The target is a YolD-like family protein from Bacillales.

Target sequence: MSIFGYPADIIHKSAILDEWNRVTDYNSIPKKAKVVEEQKLIKNDKGEDVISIAEIHLEGIQDIKTQDYFLYTNALGKEIRYDIKHIEIKKNIGTDDVKKVIIYG

Starting nanobody, numbered sequentially along the chain: EVQLVESGGGLVQAGGSLRLSCAASGFKVSSYGMGWYRQAPGKQRVVVASINNGGGTEYPDSVKGRFTISRDNAKNTVYLQMNSLKPEDTAVYYCAKDPKPDDSGDPHWGQGTQVTVSS

Here is the predicted structure of the unmutated complex.
Amino acid sequence: MSIFGYPADIIHKSAILDEWNRVTDYNSIPKKAKVVEEQKLIKNDKGEDVISIAEIHLEGIQDIKTQDYFLYTNALGKEIRYDIKHIEIKKNIGTDDVKKVIIYG
Amino acid sequence: EVQLVESGGGLVQAGGSLRLSCAASGFKVSSYGMGWYRQAPGKQRVVVASINNGGGTEYPDSVKGRFTISRDNAKNTVYLQMNSLKPEDTAVYYCAKDPKPDDSGDPHWGQGTQVTVSS
């Protein structure tokens, strides 16, 4: 196991929206991630206090919508659903290139 | 009642092929996202193929180009074609039905079928 990489297997449920922004379907996209299971009080984009139960770190640029969610199967075999509370974008130092995306769920 | 029955597993030599079938009842496979997952001993269950309601498919890099998910709506059956099998593909393979997007229910799982790839 590497604490410096993206060792976890997760499923990115990428929403497909109709013209009313309602979810009509999902793509189930397998991804490698770093999952930090930790309960935090955070601020969302509207300044509201919300509780995040995990950080999901994804390498590079990501096409993620607030209607998306993530599925993670833990070591006990339990499938955990993470709905998105907030998305943080980290850039490489001195560039506009995206280094990683952090999903608070 | 939703039921998923997997079949087609077995022992196969490396480089060989298998086709898994998932016979569904209690719902139409054309109306839901469907997927194949696998679990090797001591490892977490991971998706190896998915097909969404609209027919879009996704695969992890480890099986892309070797595995193909498909469905036969008339037979209400989902398939996994596995080619160029490797010993690391050895696992129990599960068929899964996803809930509708507006339904907060859990996925339904089959009982699994064993695939063993000998070197």
């Amino acid at each position: 196991m590497s604490i410096f990489g993206y060792p976890a297997d997760i499923i990115h449920k990428s929403a497909i929206l109709d013209e009313w922004n309602r979810v009509t379907d999902y793509n189930s996209i397998p991804k490698k991630a770093k999952v930090v299971e930790e309960q935090k009080l955070i601020k969302n984009d509207k300044g509201e206090d919300v509780i995040s139960i995990a950080e999901i770190h994804l390498e590079g640029i990501q096409d993620i919508k607030t209607q998306d969610y993530f599925l993670y199967t833990n070591a006990l075999g339990k499938e955990i659903r993470y709905d998105i509370k907030h998305i943080e974008i980290k850039k490489n130092i001195g560039t506009d290139d995206v280094k990683k995306v952090i999903i608070y769920g | 009642e939703v039921q998923l029955v997997e079949s087609g597993g077995g022992l196969v030599q490396a480089g060989g092929s298998l086709r898994l079938s998932c016979a569904a009842s209690g719902f139409k496979v054309s109306s839901y996202g469907m997927g194949w997952y696998r679990q090797a001993p001591g490892k977490q269950r991971v998706v190896v193929a998915s097909i969404n309601n609209g027919g879009g498919t996704e695969y992890p890099d480890s099986v892309k180009g070797r595995f193909t998910i498909s469905r036969d709506n008339a037979k209400n059956t989902v398939y996994l074609q596995m080619n160029s099998l490797k010993p690391e593909d050895t696992a129990v393979y599960y068929c899964a039905k996803d809930p509708k997007p507006d339904d907060s229910g859990d996925p339904h799982w089959g009982q699994g079928t064993q695939v063993t790839v000998s070197s």

All structures and binding effects here were computed with a model, not measured.

## Step 1: Two CDR3 prolines

Pro101→Gln/Pro107→Ser replaced one binder proline that rested on the target's Thr24 and Tyr26 and another that grazed its Glu79. The variant showed greatly reduced predicted binding, and the starting nanobody remained the working design. No reliable complex emerged. The prolines may help hold the loop's shape, but neither swap can be blamed alone.

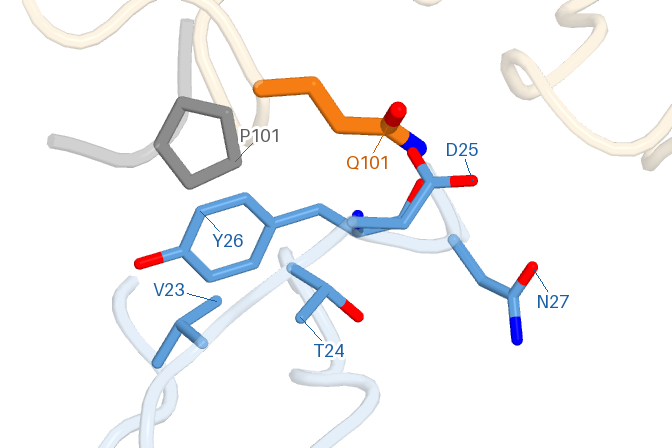
Pro101→Gln overlaid on the earlier pose near target Thr24 and Tyr26, with the old side chain gray, the new one orange and target residues blue. In every panel, a dashed line is a polar contact in that particular model; the description keeps to bonds found in a majority of the models.

## Step 2: A ring at 54

Gly54→Tyr changed a CDR2 residue whose backbone hydrogen-bonded to target Asp25. In silico, affinity fell sharply, and the nanobody could not be placed with confidence. This spot may lack room for a side chain, or need a backbone shape that glycine adopts most easily.

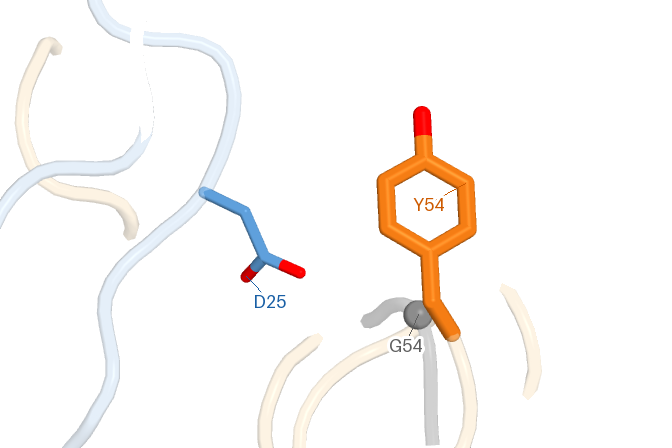
Gly54→Tyr overlaid on the earlier pose beside target Asp25.

## Step 3: Methionine at 59

Tyr59→Met replaced a CDR2 ring that only brushed target Pro30. The predicted effect was about neutral, so the working design kept tyrosine. Methionine made the same glancing contact, suggesting that the ring added little to the interface.

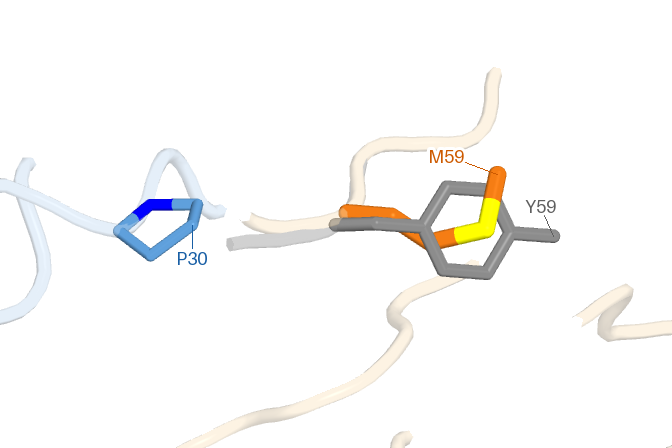
Tyr59→Met beside target Pro30.

## Step 4: An acid at 54

Gly54→Asp put a negative charge where the binder's backbone bonded to target Asp25. Per the model, it probably impaired recognition severely, leaving no dependable pose. The two acids might repel, but tyrosine's similar result points to the loss of glycine itself.

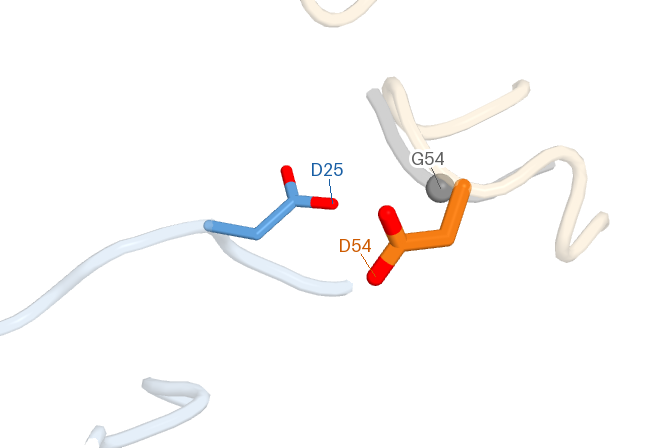
Gly54→Asp overlaid on the earlier pose beside target Asp25.

## Step 5: Isoleucine at 50

Ser50→Ile replaced a CDR2 serine that hydrogen-bonded to the backbone of target Ser28. The variant showed far weaker predicted binding and no convincing complex. Isoleucine has no hydroxyl to make that bond, and its bulk may also have crowded the site.

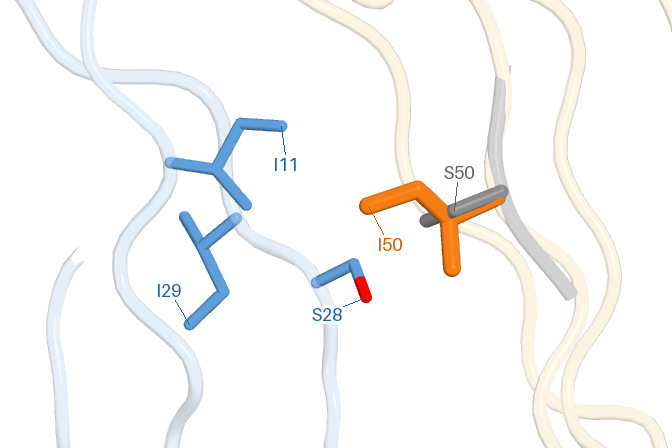
Ser50→Ile overlaid on the earlier pose near target Ile11, Ser28 and Ile29.

## Step 6: An amide at 54

Gly54→Asn added a neutral, polar side chain at the backbone contact with target Asp25. Computed affinity dropped steeply, and the pose was uncertain. Asparagine can often stand in for glycine in turns, so the requirement here looked strict.

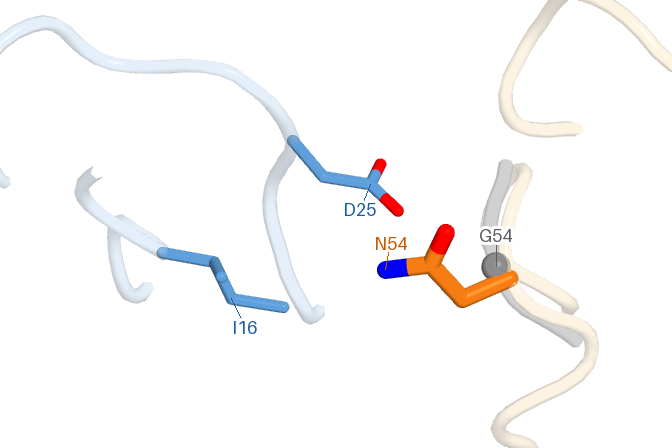
Gly54→Asn overlaid on the earlier pose near target Ile16 and Asp25.

## Step 7: Neighbors in CDR2

Glu58→Ile/Tyr59→Gly removed an acid lying against target Ser28 and Ile29, along with the ring near target Pro30. The prediction was strongly unfavorable. With no trustworthy complex to inspect, lost charge and a looser backbone both remained plausible causes.

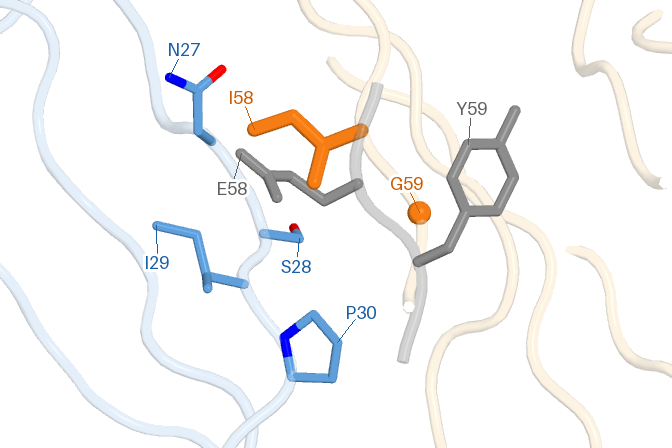
Glu58→Ile/Tyr59→Gly beside target Asn27 through Pro30.

## Step 8: A ring at 106

Asp106→Phe changed a CDR3 residue that had no consistent contact with the target. Per the model, the swap probably enhanced recognition, and it entered the working design. The new ring settled against target Leu71, Glu79, Ile80 and Arg81. Even charged residues have nonpolar stretches in their side chains, and together these strand residues likely offered a surface better suited to a broad ring than to a short acid.

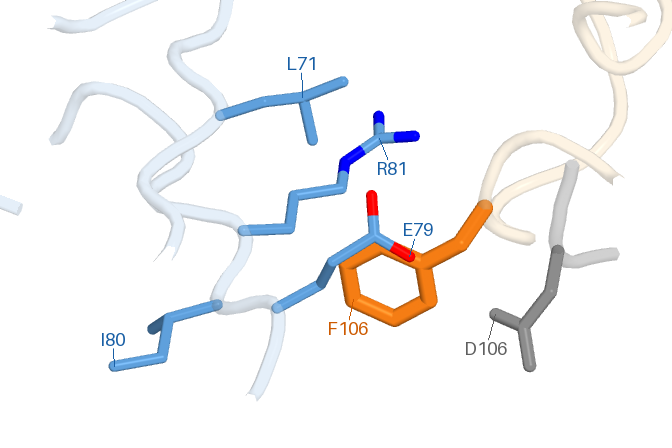
Asp106→Phe with target Leu71, Glu79, Ile80 and Arg81.

## Step 9: Positions 58 and 104

Glu58→Asp/Ser104→Tyr shortened the acid on target Ser28 and Ile29 and enlarged a CDR3 residue that scarcely reached target Arg81. The variant showed improved predicted binding, and both swaps were carried forward. The binder's Asp58 kept the same partners, while its Tyr104 now lay against Arg81. Aromatic rings often pair well with arginine, though the gain cannot be assigned to either swap alone.

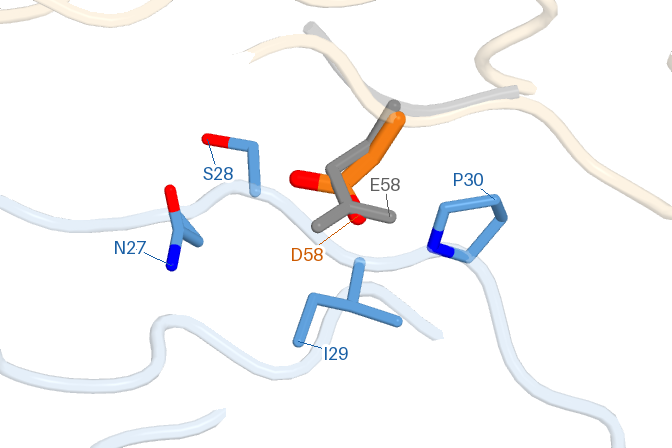
Glu58→Asp near target Ser28 and Ile29.

## Step 10: The CDR3 aromatics

Tyr104→Pro/Phe106→Asn removed both rings from the target patch spanning Leu71, Glu79, Ile80 and Arg81. In silico, affinity fell. Both replacements only skimmed the surface. The lost packing probably outweighed new contacts from binder Asn52 to the backbone of target Tyr26 and from binder Pro101 to target Val23.

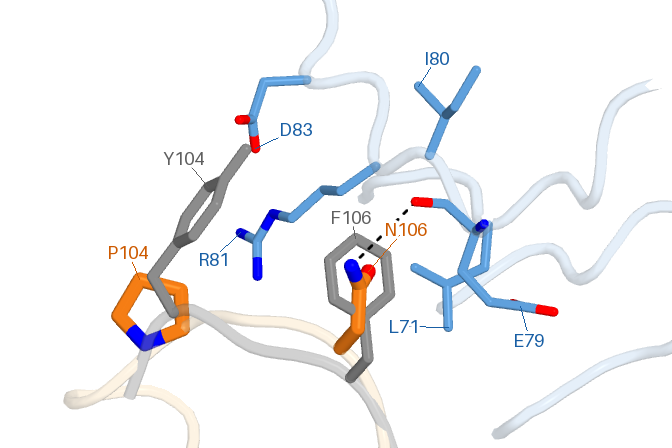
Tyr104→Pro/Phe106→Asn near target Leu71, Glu79 and Arg81.

## Step 11: Positions 50 and 53

Ser50→Thr/Asn53→Lys changed the serine bonded to target Ser28 and a CDR2 residue whose backbone bonded to target Asp25. The prediction was favorable, and the working design took both swaps.

The binder's Thr50 kept its hydrogen bond and added packing against Ser28. Its Lys53 kept the backbone bond, leaned on Asp25 and gained a hydrogen bond to the backbone of target Thr24. The two extra contacts from step 10 reappeared, while binder Gln44 lost a bond to the backbone of target Thr73. Either swap may have helped, since each added contact while preserving its existing bond.

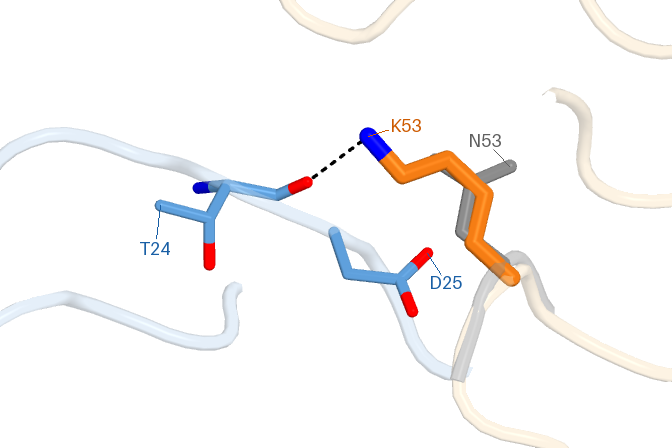
Asn53→Lys with target Thr24 and Asp25.

## Step 12: Positions 52 and 101

Asn52→Asp/Pro101→Ile altered an asparagine that touched target Asp25 and hydrogen-bonded to target Tyr26 and Asn27, plus the proline on target Val23, Thr24 and Tyr26. Per the model, recognition probably suffered badly, and no credible pose remained. Aspartate lacks the amide's hydrogen-bond donor and isoleucine lacks proline's rigidity, so either could have mattered.

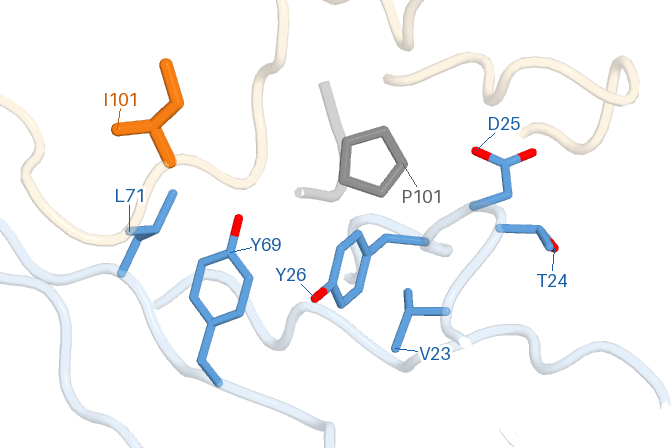
Pro101→Ile overlaid on the earlier pose near target Val23, Thr24 and Tyr26.

## Step 13: Lysine at 106

Phe106→Lys put a flexible, positive chain in place of the ring on target Leu71, Glu79, Ile80 and Arg81. The variant showed reduced predicted binding. Lysine found no lasting partner, even with Glu79 nearby, and binder Pro101 lost touch with target Val23 and Thr24. The patch seemed to reward packing over charge pairing.

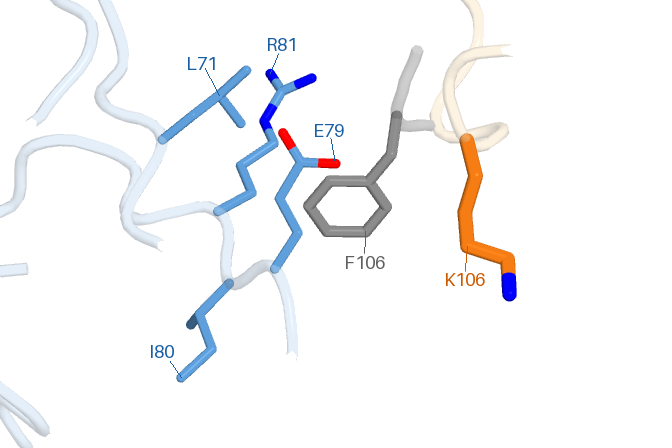
Phe106→Lys with target Leu71, Glu79, Ile80 and Arg81.

## Step 14: Positions 53 and 58

Lys53→Ser/Asp58→Ile replaced the lysine on target Thr24 and Asp25 and the acid on target Ser28 and Ile29. Computed affinity declined. Serine bonded to Asp25 but lost Thr24, and isoleucine traded Ser28 for target Asn27. The binder's Gln44, Asn52 and Gly54 also lost hydrogen bonds, which new contacts from its Pro107 and Trp109 apparently did not offset.

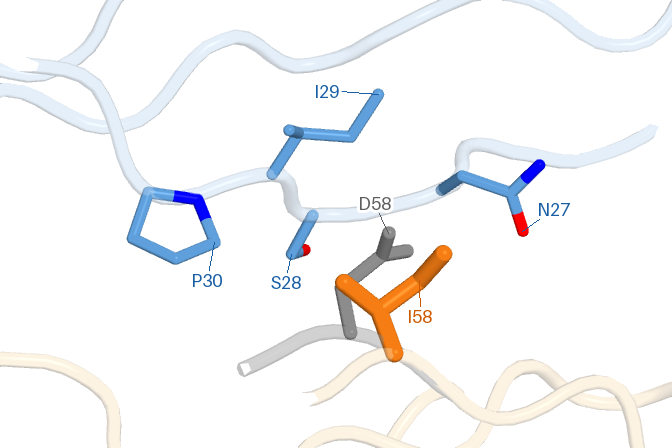
Asp58→Ile beside target Asn27 through Pro30.

## Step 15: Positions 54 and 104

Gly54→Pro/Tyr104→Leu changed the glycine bonded to target Asp25 and the ring on target Arg81. The pair was predicted to be highly unfavorable. Both new residues hardly met those partners, and binder Asn52 lost its contacts with target Asp25 and Tyr26. Proline has no backbone NH to donate, which may explain part of the drop.

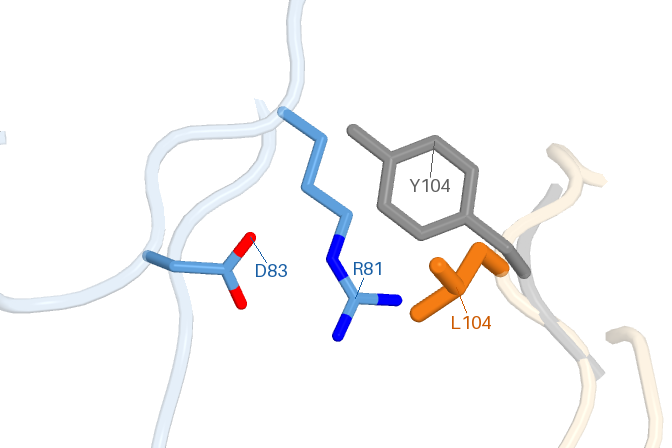
Tyr104→Leu with target Arg81 and Asp83.

## Step 16: Leucine at 58

Asp58→Leu exchanged the acid on target Ser28 and Ile29 for a nonpolar residue of similar shape. Per the model, it probably impaired recognition. Like isoleucine, leucine touched target Asn27 and Ile29. Binder Asn52 again lost its bond to target Tyr26, while binder Trp109 gained one to target Glu79. A greasy residue here may shift how CDR2 sits.

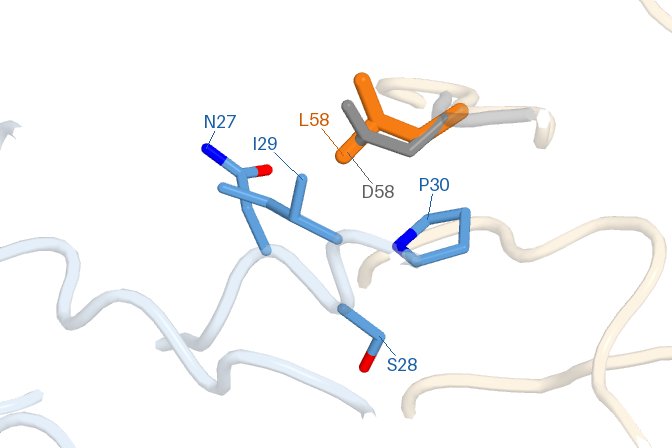
Asp58→Leu beside target Asn27 through Pro30.

## Step 17: Positions 50 and 106

Thr50→Ser/Phe106→Asn trimmed the residue on target Ser28 and removed the ring from the target's Leu71 patch. The variant showed weaker predicted binding. Serine kept only the hydrogen bond, and asparagine just grazed target Glu79. Lost packing was the likely cost, despite a new bond from binder Tyr104 to target Asp83.

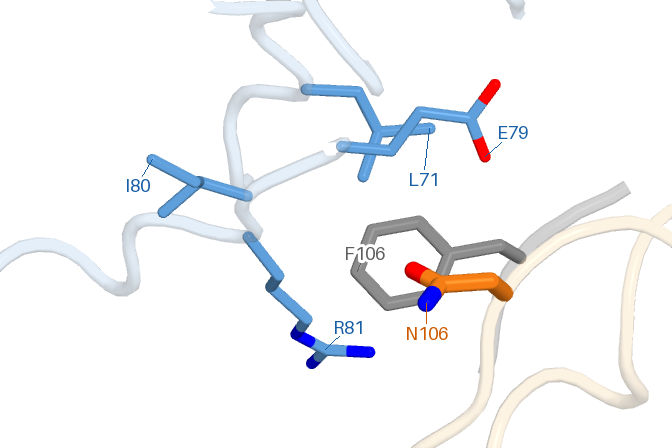
Phe106→Asn with target Leu71, Glu79, Ile80 and Arg81.

## Step 18: Positions 58 and 59

Asp58→Lys/Tyr59→Phe reversed the charge against target Ser28 and Ile29 and removed a hydroxyl from the ring near target Pro30. In silico, affinity plunged, and no reliable pose was found. Since position 59 had tolerated methionine, lysine was the likelier cause, though it was not tested alone.

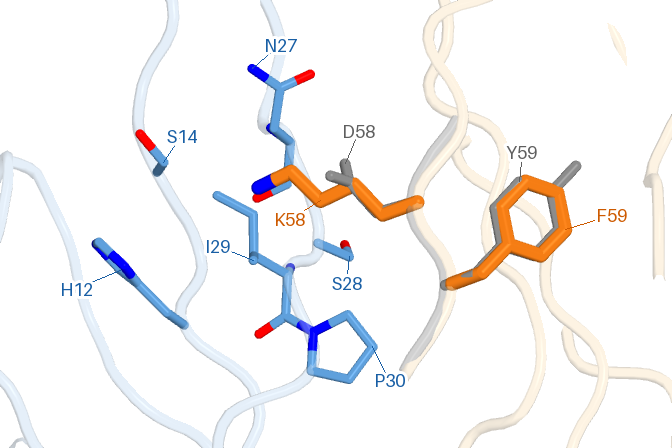
Asp58→Lys/Tyr59→Phe overlaid on the earlier pose near target Asn27 through Pro30.

## Step 19: Tyrosine at 106

Phe106→Tyr added a hydroxyl to the ring on target Leu71, Glu79, Ile80 and Arg81. It had essentially no predicted effect, so phenylalanine stayed. Tyrosine kept the packing and hydrogen-bonded to the backbone of Arg81, while binder Pro107 gained contact with Leu71. The ring itself seemed to be what counted.

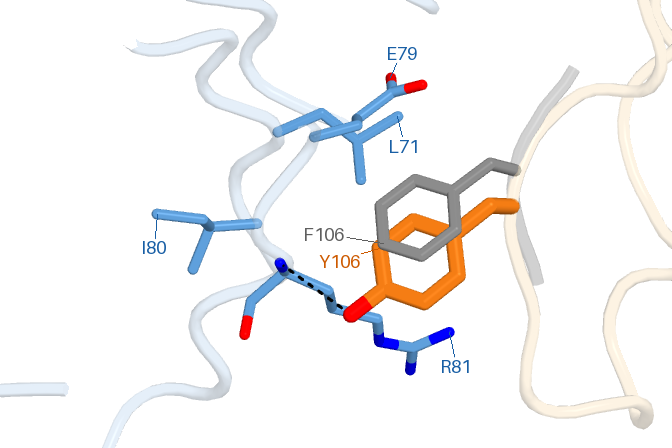
Phe106→Tyr with target Leu71, Glu79, Ile80 and Arg81.

## What the predictions favor

The best design was the one from step 11, with far stronger predicted binding than the start and a confidently modelled interface. It carried Ser50→Thr/Asn53→Lys/Glu58→Asp/Ser104→Tyr/Asp106→Phe.

Final sequence: EVQLVESGGGLVQAGGSLRLSCAASGFKVSSYGMGWYRQAPGKQRVVVATINKGGGTDYPDSVKGRFTISRDNAKNTVYLQMNSLKPEDTAVYYCAKDPKPDDYGFPHWGQGTQVTVSS

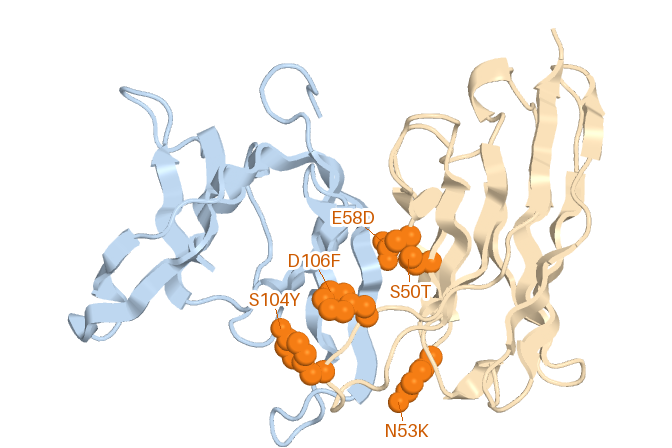
The final complex, with the target pale blue, the binder pale orange and side chains that differ from the start as orange spheres.

In CDR3, the predictions favor phenylalanine or tyrosine at 106 to cover target Leu71, Glu79, Ile80 and Arg81. Tyrosine at 104 against target Arg81 and proline at 101 against target Val23, Thr24 and Tyr26 also look useful, though both were changed only in pairs.

In CDR2, which follows the target strand from Thr24 to Pro30, they favor a small hydroxyl side chain at 50, glycine at 54 and an acid at 58. Paired swaps also support asparagine at 52 and lysine at 53, while 59 accepted methionine.

The binder's Asp98 formed a salt bridge with target Lys13, and its framework added contacts through Tyr37, Gln44, Val46, Val47 and Pro60. None of these was varied, so their preferences are unknown.

The predictions argue against replacing the binder's Gly54, placing a bulky nonpolar residue at 50, making 58 hydrophobic or probably positive, and trading the ring at 106 for a charged or small polar side chain.